# Side-chain substitutions in a minibinder against a UPF0342 protein

The target is the UPF0342 protein GCM10007380_26370 from Bacillaceae: MSVNIHDIAYSLQNALNEHPDLKNLQSLYAQILADPNAKPLFSEFQNFQMTMQQKMMQGAQISPEESTQAQALMAKVSQNPLISNLMQAEQRMNLVIQDLNKIIMKPLEDLYSSLNR

The starting design is a helical minibinder of 92 residues: SYRQYAPVLAALLAPFFRFYFRGFLIRLFKAVAQTDDLEKKKGILINFAIVIAYETGDEDVESVLEEIDEIDDLDDLLELAERLIEKYRRAQ

Structure prediction before any mutation:
Amino acid sequence: MSVNIHDIAYSLQNALNEHPDLKNLQSLYAQILADPNAKPLFSEFQNFQMTMQQKMMQGAQISPEESTQAQALMAKVSQNPLISNLMQAEQRMNLVIQDLNKIIMKPLEDLYSSLNR
Amino acid sequence: SYRQYAPVLAALLAPFFRFYFRGFLIRLFKAVAQTDDLEKKKGILINFAIVIAYETGDEDVESVLEEIDEIDDLDDLLELAERLIEKYRRAQ
């Protein structure tokens, strides 16, 4: 008899849905979408991030004009309390995800470590 | 030069990198594999090396940027990328 690994994975998903750091992240997104100052600023920032990510994956450099625009936009974003709190919440959630990945990957890392002595 | 935009690129992409590192790697290597243009491949790998160096919080980020300046061969860029990935994993 073997454990159904997929049933366990869905149990983990359920726990993640109830995780305090995820709930906090969802709440901050809702507050940003309801805030007339934060919403358009956050949307502009997200669009700029997506554009820069696409340029990175194409091997392009960002222009001096884009760099100046990015620095101004990042300064505005960091001064907005809702968006600043969102960035901190994303960092905490990222740590949760990184810890889960380490746990999941451990058996393979141990196997390969024992083979590459 | 990429020295002028490196901190900006790292700061803009940090959330995607931190939150979805494995997916970011898959998309990176897919993008490299899907282009036939050697200079485009190099540009993609240079941009990645910048981001991962900043995310590792390595004291020698400037040393990595200097190393990138000295590299003009795809194999050497791939070797640098592999070293940076391993260093990031150990710092976790």

The site is a largely helical surface rich in methionine and glutamine. The binder's first helix lies across target Phe45, Gln49, Met52 and Met74, while its second and third approach Met56, Met57 and the loop from Gly59 to Ile62. Nothing here is measured: every structure is a prediction, and every effect on binding is computed from those models. Each round is compared with the working design, the best obtained up to that point.

## 1. K40A

Lys40, in the binder's third helix, rests against target Gln58 and is shortened to alanine. The predicted affinity of the variant comes out behind that of the starting design, which is retained. The complex cannot be modelled reliably, but a methyl group is plausibly too short to replace lysine's reach toward Gln58.

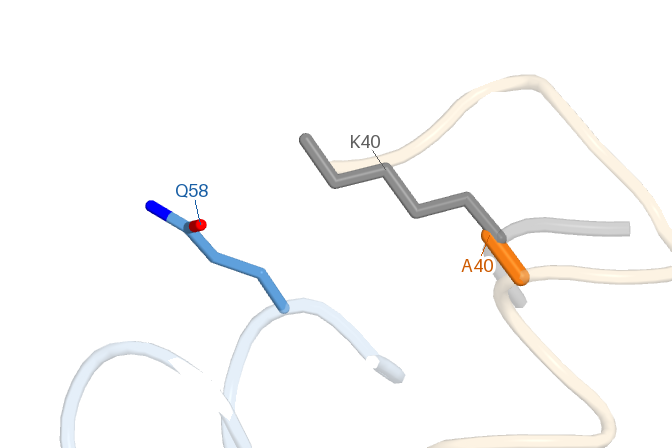
K40A beside target Gln58, with the old side chain in gray, the new one in orange and target residues in blue. Only one of the repeated predictions is pictured each time, with dashes for its possible hydrogen bonds; only those that persist from model to model count as bonds in the text.

## 2. V8S and F24R

Both substitutions make nonpolar binder positions polar: Val8 touches target Gln71 and Met74, and Phe24 lies against Met56 and Met57. Under this pair, the modelled interaction is strongly disfavoured, and both are dropped. No dependable placement emerges. Exchanging an aromatic ring for a charge beside methionines is probably costly, although the serine may also contribute.

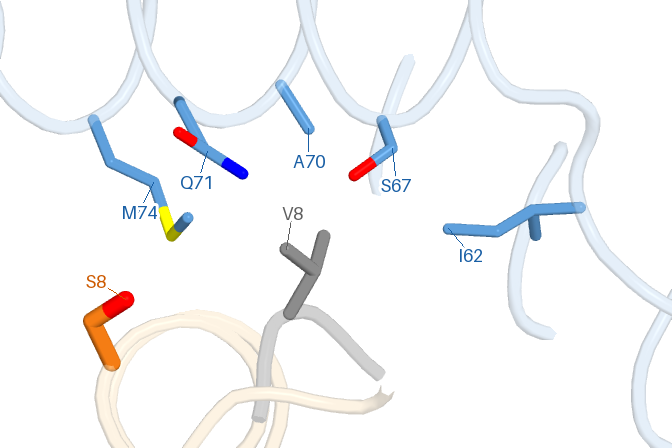
V8S, laid onto the earlier pose, near target Ile62, Gln71 and Met74.

## 3. Y2F and A11W

In the first helix, Tyr2 grazes target Gln61 and Ala11 sits against Met74. Introducing phenylalanine and tryptophan brings no appreciable shift in predicted binding, so neither is kept. Phe2 finds no lasting partner, whereas Trp11 spreads over target Phe45, Leu73, Met74, Val77 and Met87. Binder Tyr5 meanwhile loses Ile62, and neighbouring contacts rearrange. The hydrophobic patch accommodates an indole, but losses elsewhere may offset the added burial.

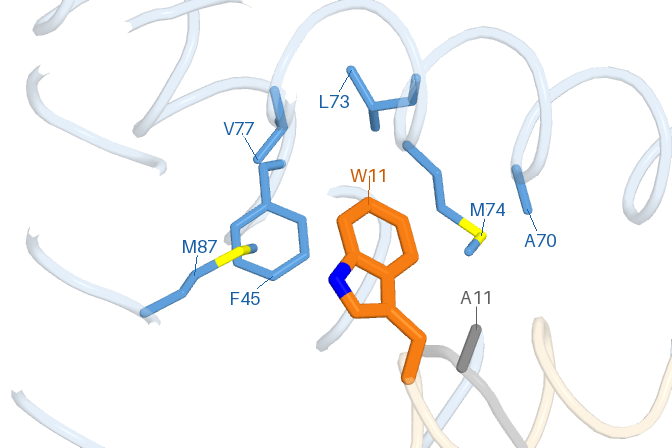
A11W among target Phe45, Leu73, Met74, Val77 and Met87.

## 4. V8N

Binder Val8, which contacts target Gln71 and Met74, becomes asparagine. The computed verdict is essentially no change, and valine stays. Asn8 has no persistent contact, but the binder shifts: its Phe24 and Arg27 engage target Gln53 and its Ala31 reaches Met57, apparently compensating. This tolerance of a polar residue casts suspicion on F24R in round 2, without proving it responsible.

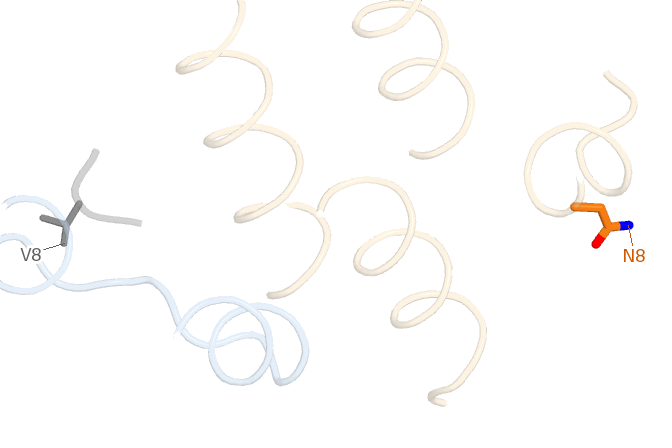
V8N, with the old binder laid onto the new pose and no target residue close enough to draw.

## 5. L80R

Leu80, in the binder's fifth helix, has no steady contact with the target. With arginine there, predicted binding is impaired, and the substitution is discarded. The binder's position becomes uncertain. Interface contacts do not explain this; the leucine may instead support the binder's own fold.

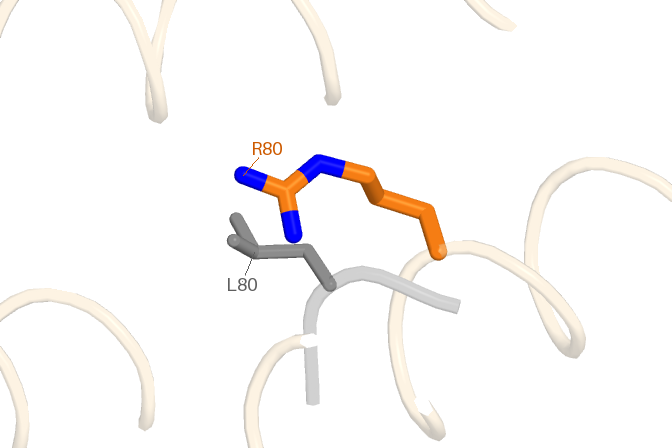
L80R, with no target residue close enough to draw.

## 6. I44Y and N47V

In the binder's third helix, Ile44 lies against target Met57, Gln58 and Gly59. Asn47 touches Met56 and hydrogen-bonds to the backbone of Met56 and Ala60. The variant's predicted affinity falls far behind the working design, which stands. No reliable complex results. Valine cannot make the amide's hydrogen bonds, and tyrosine may crowd the target loop; either could be responsible.

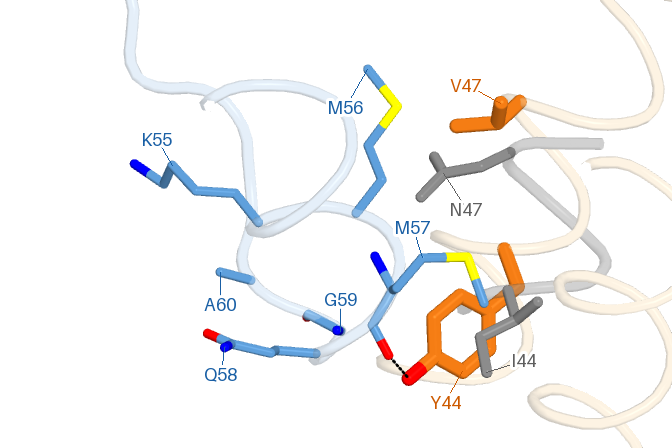
I44Y and N47V beside the target segment from Lys55 to Ala60.

## 7. L28F and I44T

Binder Leu28, which only brushes target Met57, becomes phenylalanine, and Ile44, against Met57 through Gly59, becomes threonine. The modelled interaction is largely unaffected, and the pair is not adopted. Phe28 remains peripheral, while Thr44 keeps contact with Met57 and hydrogen-bonds to the backbone of Met57 and Gly59. Those bonds may repay the loss of nonpolar surface.

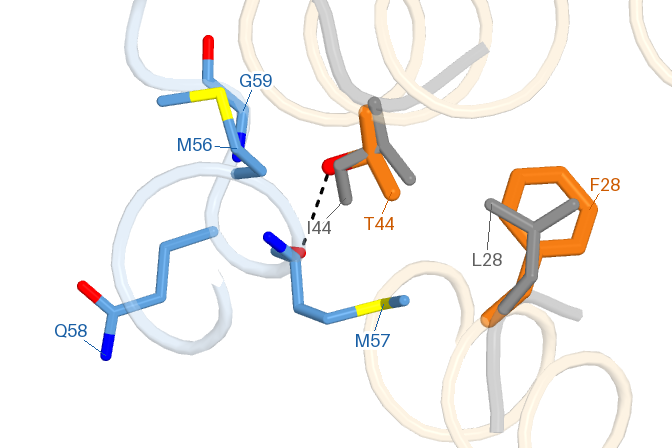
I44T and L28F near target Met56, Met57, Gln58 and Gly59.

## 8. L28R and N47S

Binder Leu28, at the edge of target Met57, is changed together with Asn47, which bonds to the backbone of Met56 and Ala60. The pair brings a steep decline in predicted binding and is rejected. The docking becomes uncertain. Serine can form hydrogen bonds but may be too short to bridge these groups, and arginine may suit the neighbouring methionine poorly.

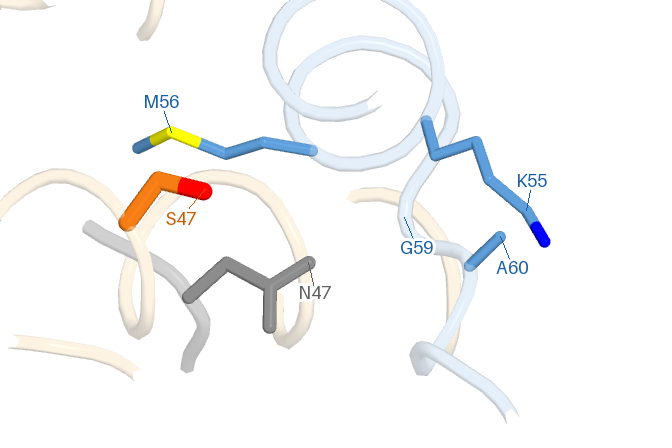
N47S, laid onto the earlier pose, near target Met56, Gly59 and Ala60.

## 9. F19L and R27Y

In the second helix, Phe19 contacts target Met93 and Asn94, while Arg27 lightly touches Gln53 and Met57. With both replaced, the computed verdict is impairment, and the working design is unchanged. The model settles on no trustworthy arrangement. Leucine offers less flat surface and tyrosine removes a flexible charged group, but their effects cannot be separated.

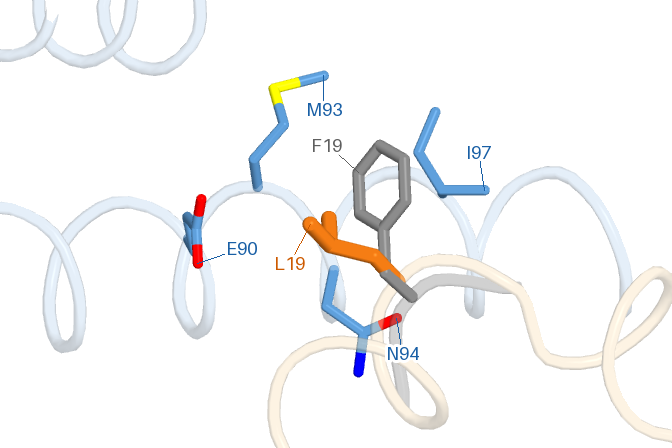
F19L near target Glu90, Met93, Asn94 and Ile97.

## 10. Q4V and F17G

Binder Gln4 skims target Ser67, and Phe17, in the loop after the first helix, has no stable partner. With valine and glycine, predicted binding is greatly improved, and this variant becomes the working design.

The binder shifts, and the backbones of Val4 and Gly17 hydrogen-bond to target Ser67 and Glu90, respectively. Binder Tyr5 gains Met56 and a hydrogen bond to the Ile62 backbone, and Pro7 meets Gln71, while Val8 and Leu12 give up some contacts. The benefit seems to come from reseating the first helix, though this round cannot assign it to either substitution.

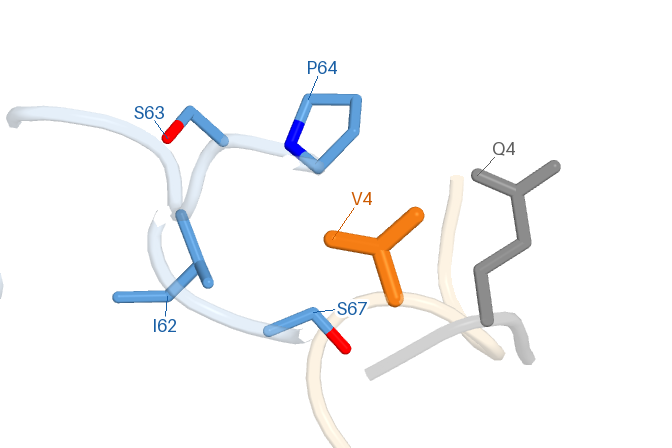
Q4V near target Ile62, Ser63, Pro64 and Ser67.

## 11. P15R and I46V

Binder Pro15 lies against target Met87 and Gln91, and Ile46 makes glancing contact with Gln61. The variant's predicted affinity comes out about even with the new working design, so it is set aside. Val46 stays marginal. Arg15 forms a salt bridge with target Glu90, hydrogen-bonds to Tyr29 and touches Phe42, Phe45, Gln49 and Met87. The cost of desolvating and immobilising arginine may cancel these gains.

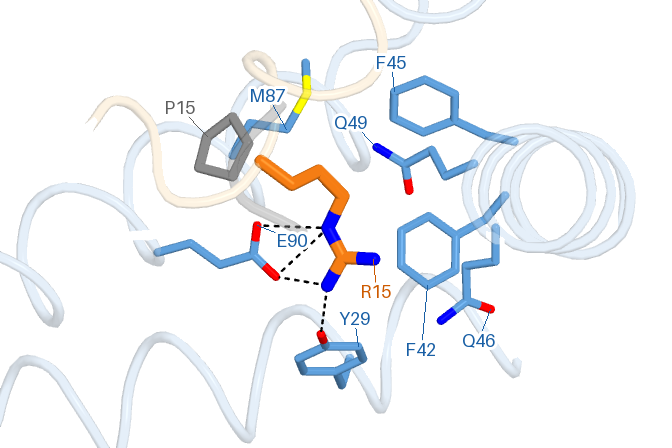
P15R among target Tyr29, Phe42, Phe45, Gln49, Met87 and Glu90.

## 12. G17A and K40R

Binder Gly17 hydrogen-bonds through its backbone to target Glu90, and Lys40 rests on Gln58. Under these conservative substitutions, the modelled interaction is heavily disfavoured, and neither is kept. No credible complex is obtained. Alanine could restrict the loop, but phenylalanine occupied it in the starting design, so a poor fit of arginine's broader head group deserves equal consideration.

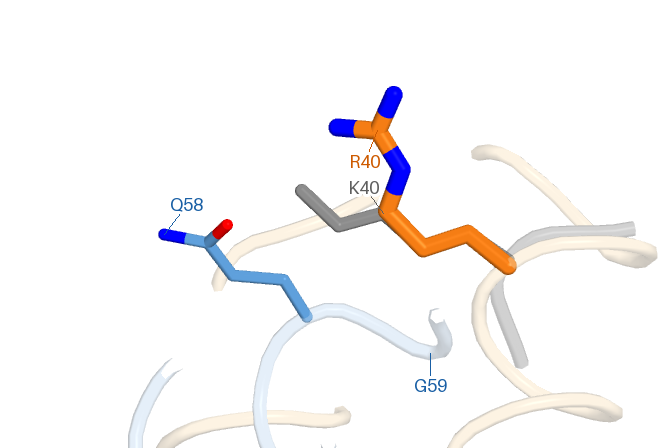
K40R, laid onto the earlier pose, beside target Gln58 and Gly59.

## 13. F24L and V51Y

Binder Phe24 now covers target Gln53 and Met56, and Val51 sits at the fringe of Met56. Introducing leucine and tyrosine produces a large decline in predicted binding, and both are discarded. The placement is unreliable. Leucine may fail to replace the aromatic face against methionine, or tyrosine may overfill the space nearby.

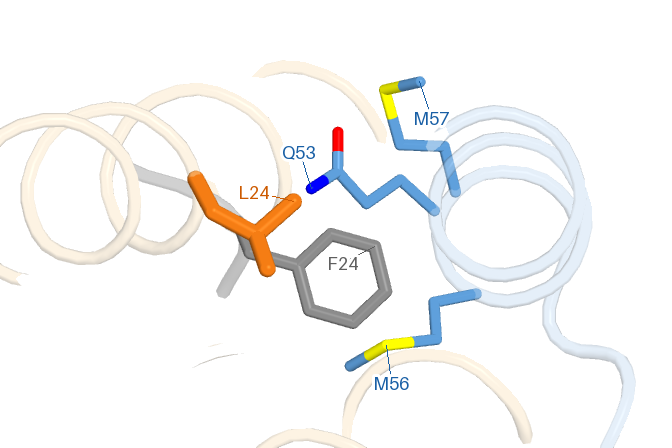
F24L near target Gln53, Met56 and Met57.

## 14. F19M and R27Y

In the working design, Phe19 has no consistent target contact, whereas Arg27 hydrogen-bonds to target Gln53 and lies along Met57. If both are substituted, the computed verdict is severe impairment, so they stay as they were. The complex is again poorly defined. Losing arginine's combination of polar tip and aliphatic stem is a plausible cause, but as in round 9, position 19 changes too.

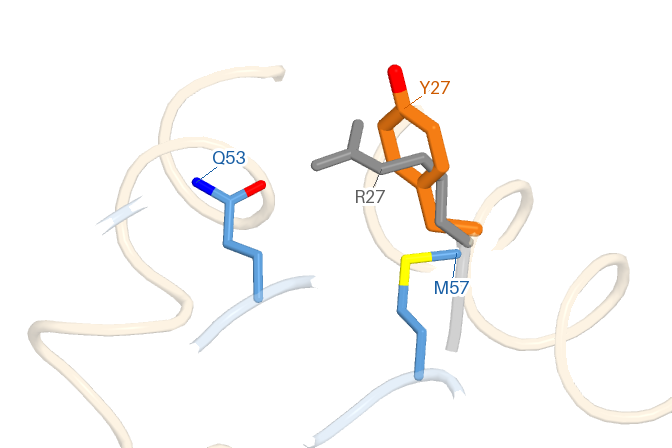
R27Y, laid onto the earlier pose, near target Gln53 and Met57.

## 15. L12I

Leu12, in the first helix, contacts target Gln49 and Gln53. With isoleucine, predicted binding is preserved, and leucine remains in the working design. Ile12 keeps Gln53 and trades Gln49 for Met52, suggesting that either branching pattern fits this surface.

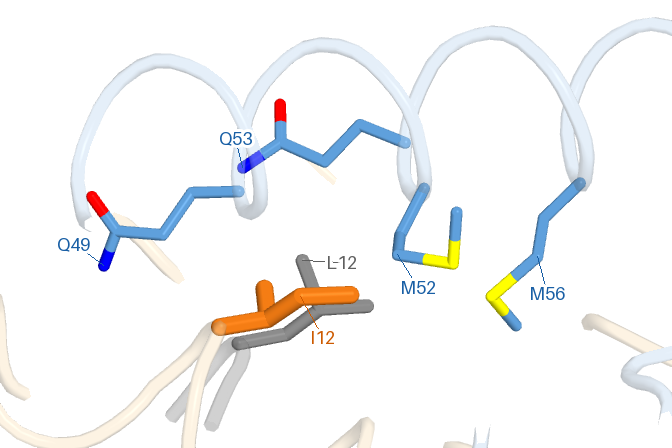
L12I among target Gln49, Met52, Gln53 and Met56.

## 16. F19Y and N47A

Binder Phe19, without a steady partner, gains a hydroxyl, while Asn47 loses the amide that bonds to the backbone of target Met56 and Ala60. Predicted affinity comes out far behind, and the variant is dropped. No firm binding geometry emerges. Valine, serine and alanine at position 47 have each accompanied a large loss, which implicates the amide, although it is never replaced alone.

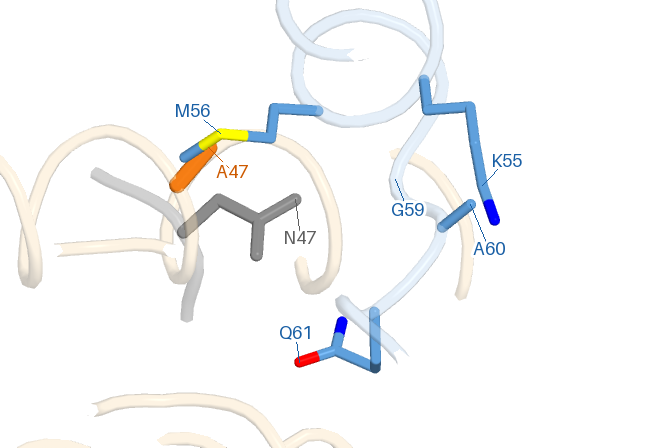
N47A, laid onto the earlier pose, beside target Met56, Ala60 and Gln61.

## 17. P15G

Binder Pro15, against target Met87 and Gln91 near the end of the first helix, becomes glycine. The modelled interaction is favoured, and the substitution joins the working design. Gly15 only skirts target Phe45, Gln49 and Glu90, so direct contacts do not explain the gain. Since arginine also removed proline without a net benefit, glycine's small size or flexibility may be what lets the adjoining residues settle.

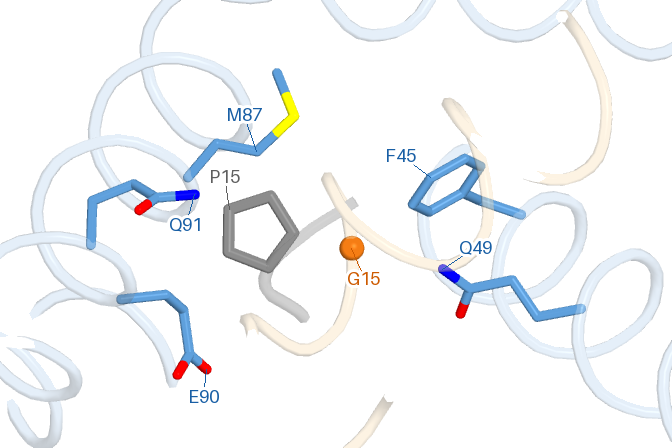
P15G near target Phe45, Gln49, Met87, Glu90 and Gln91.

## 18. F19R and Y20R

Binder Phe19 now lies against target Asn94 and Ile97, and Tyr20 just reaches Glu90. Making both arginine brings a decline in predicted binding, and the pair is rejected. Arg19 keeps Asn94 but loses Ile97, and Arg20 forms no lasting contact despite the nearby glutamate. Aromatic surface appears to have been surrendered without a compensating salt bridge.

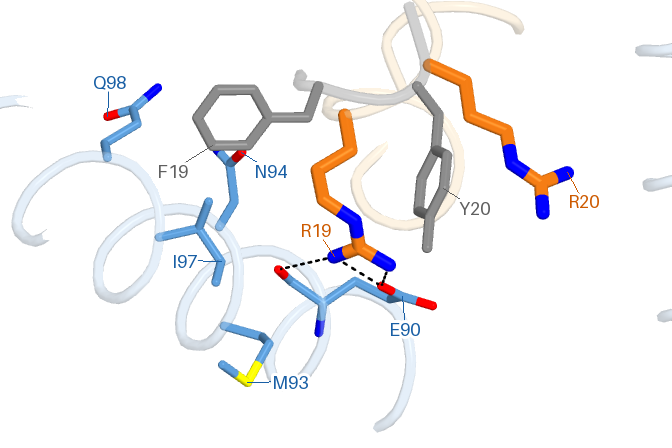
F19R and Y20R near target Glu90, Asn94 and Ile97.

## 19. G17F

Binder Gly17, which no longer holds a steady target contact, reverts to phenylalanine. The computed verdict is no real change, and glycine is retained. Phe17 meets target Leu25, Met93 and Asn94, and the backbone of binder Arg18 bonds to Asn94. Glycine is therefore dispensable in this context, hinting that Q4V mattered more in round 10, although P15G has since altered the surroundings.

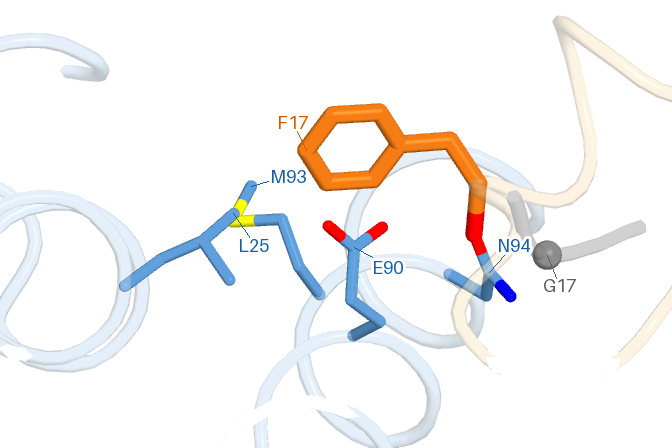
G17F near target Leu25, Glu90, Met93 and Asn94.

## The resulting design and what the target favours

The best design is that of round 17, carrying Q4V, P15G and F17G. Its interface is modelled with confidence, and its predicted binding is far better than at the start.

Its sequence is: SYRVYAPVLAALLAGFGRFYFRGFLIRLFKAVAQTDDLEKKKGILINFAIVIAYETGDEDVESVLEEIDEIDDLDDLLELAERLIEKYRRAQ

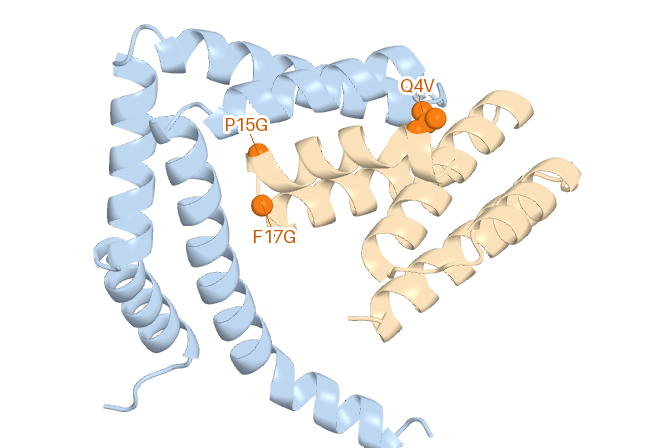
The final complex, with the target in pale blue, the binder in pale orange and side chains that differ from the start as orange spheres.

The predictions favour a closely seated, mostly nonpolar first helix. Binder Val4, Tyr5 and Val8 gather around target Ile62, Ala11 and Ala14 meet Met74, and Phe16 lies against Gln46 and Gln49. Position 12 accepts leucine or isoleucine, glycine is preferred at 15, and 17 accepts glycine or phenylalanine.

Around target Met56 and Met57, the models favour keeping aromatic Phe24, Arg27 with its hydrogen bond to Gln53, and Asn47 with its amide directed at the target backbone. Position 44 accommodates isoleucine or threonine. Phe19 is best kept against target Asn94 and Ile97. These preferences rest on paired substitutions and remain provisional, whereas single substitutions support keeping Lys40 beside Gln58 and Leu80 away from the interface.

The predictions discourage removing the amide at 47, replacing interface aromatics with arginine, and crowding the target's Met56 to Ala60 segment with tyrosine. Nor do they reward extra contact for its own sake: variants with large side chains at 11, 15 or 17 touch more of the target without improving predicted binding.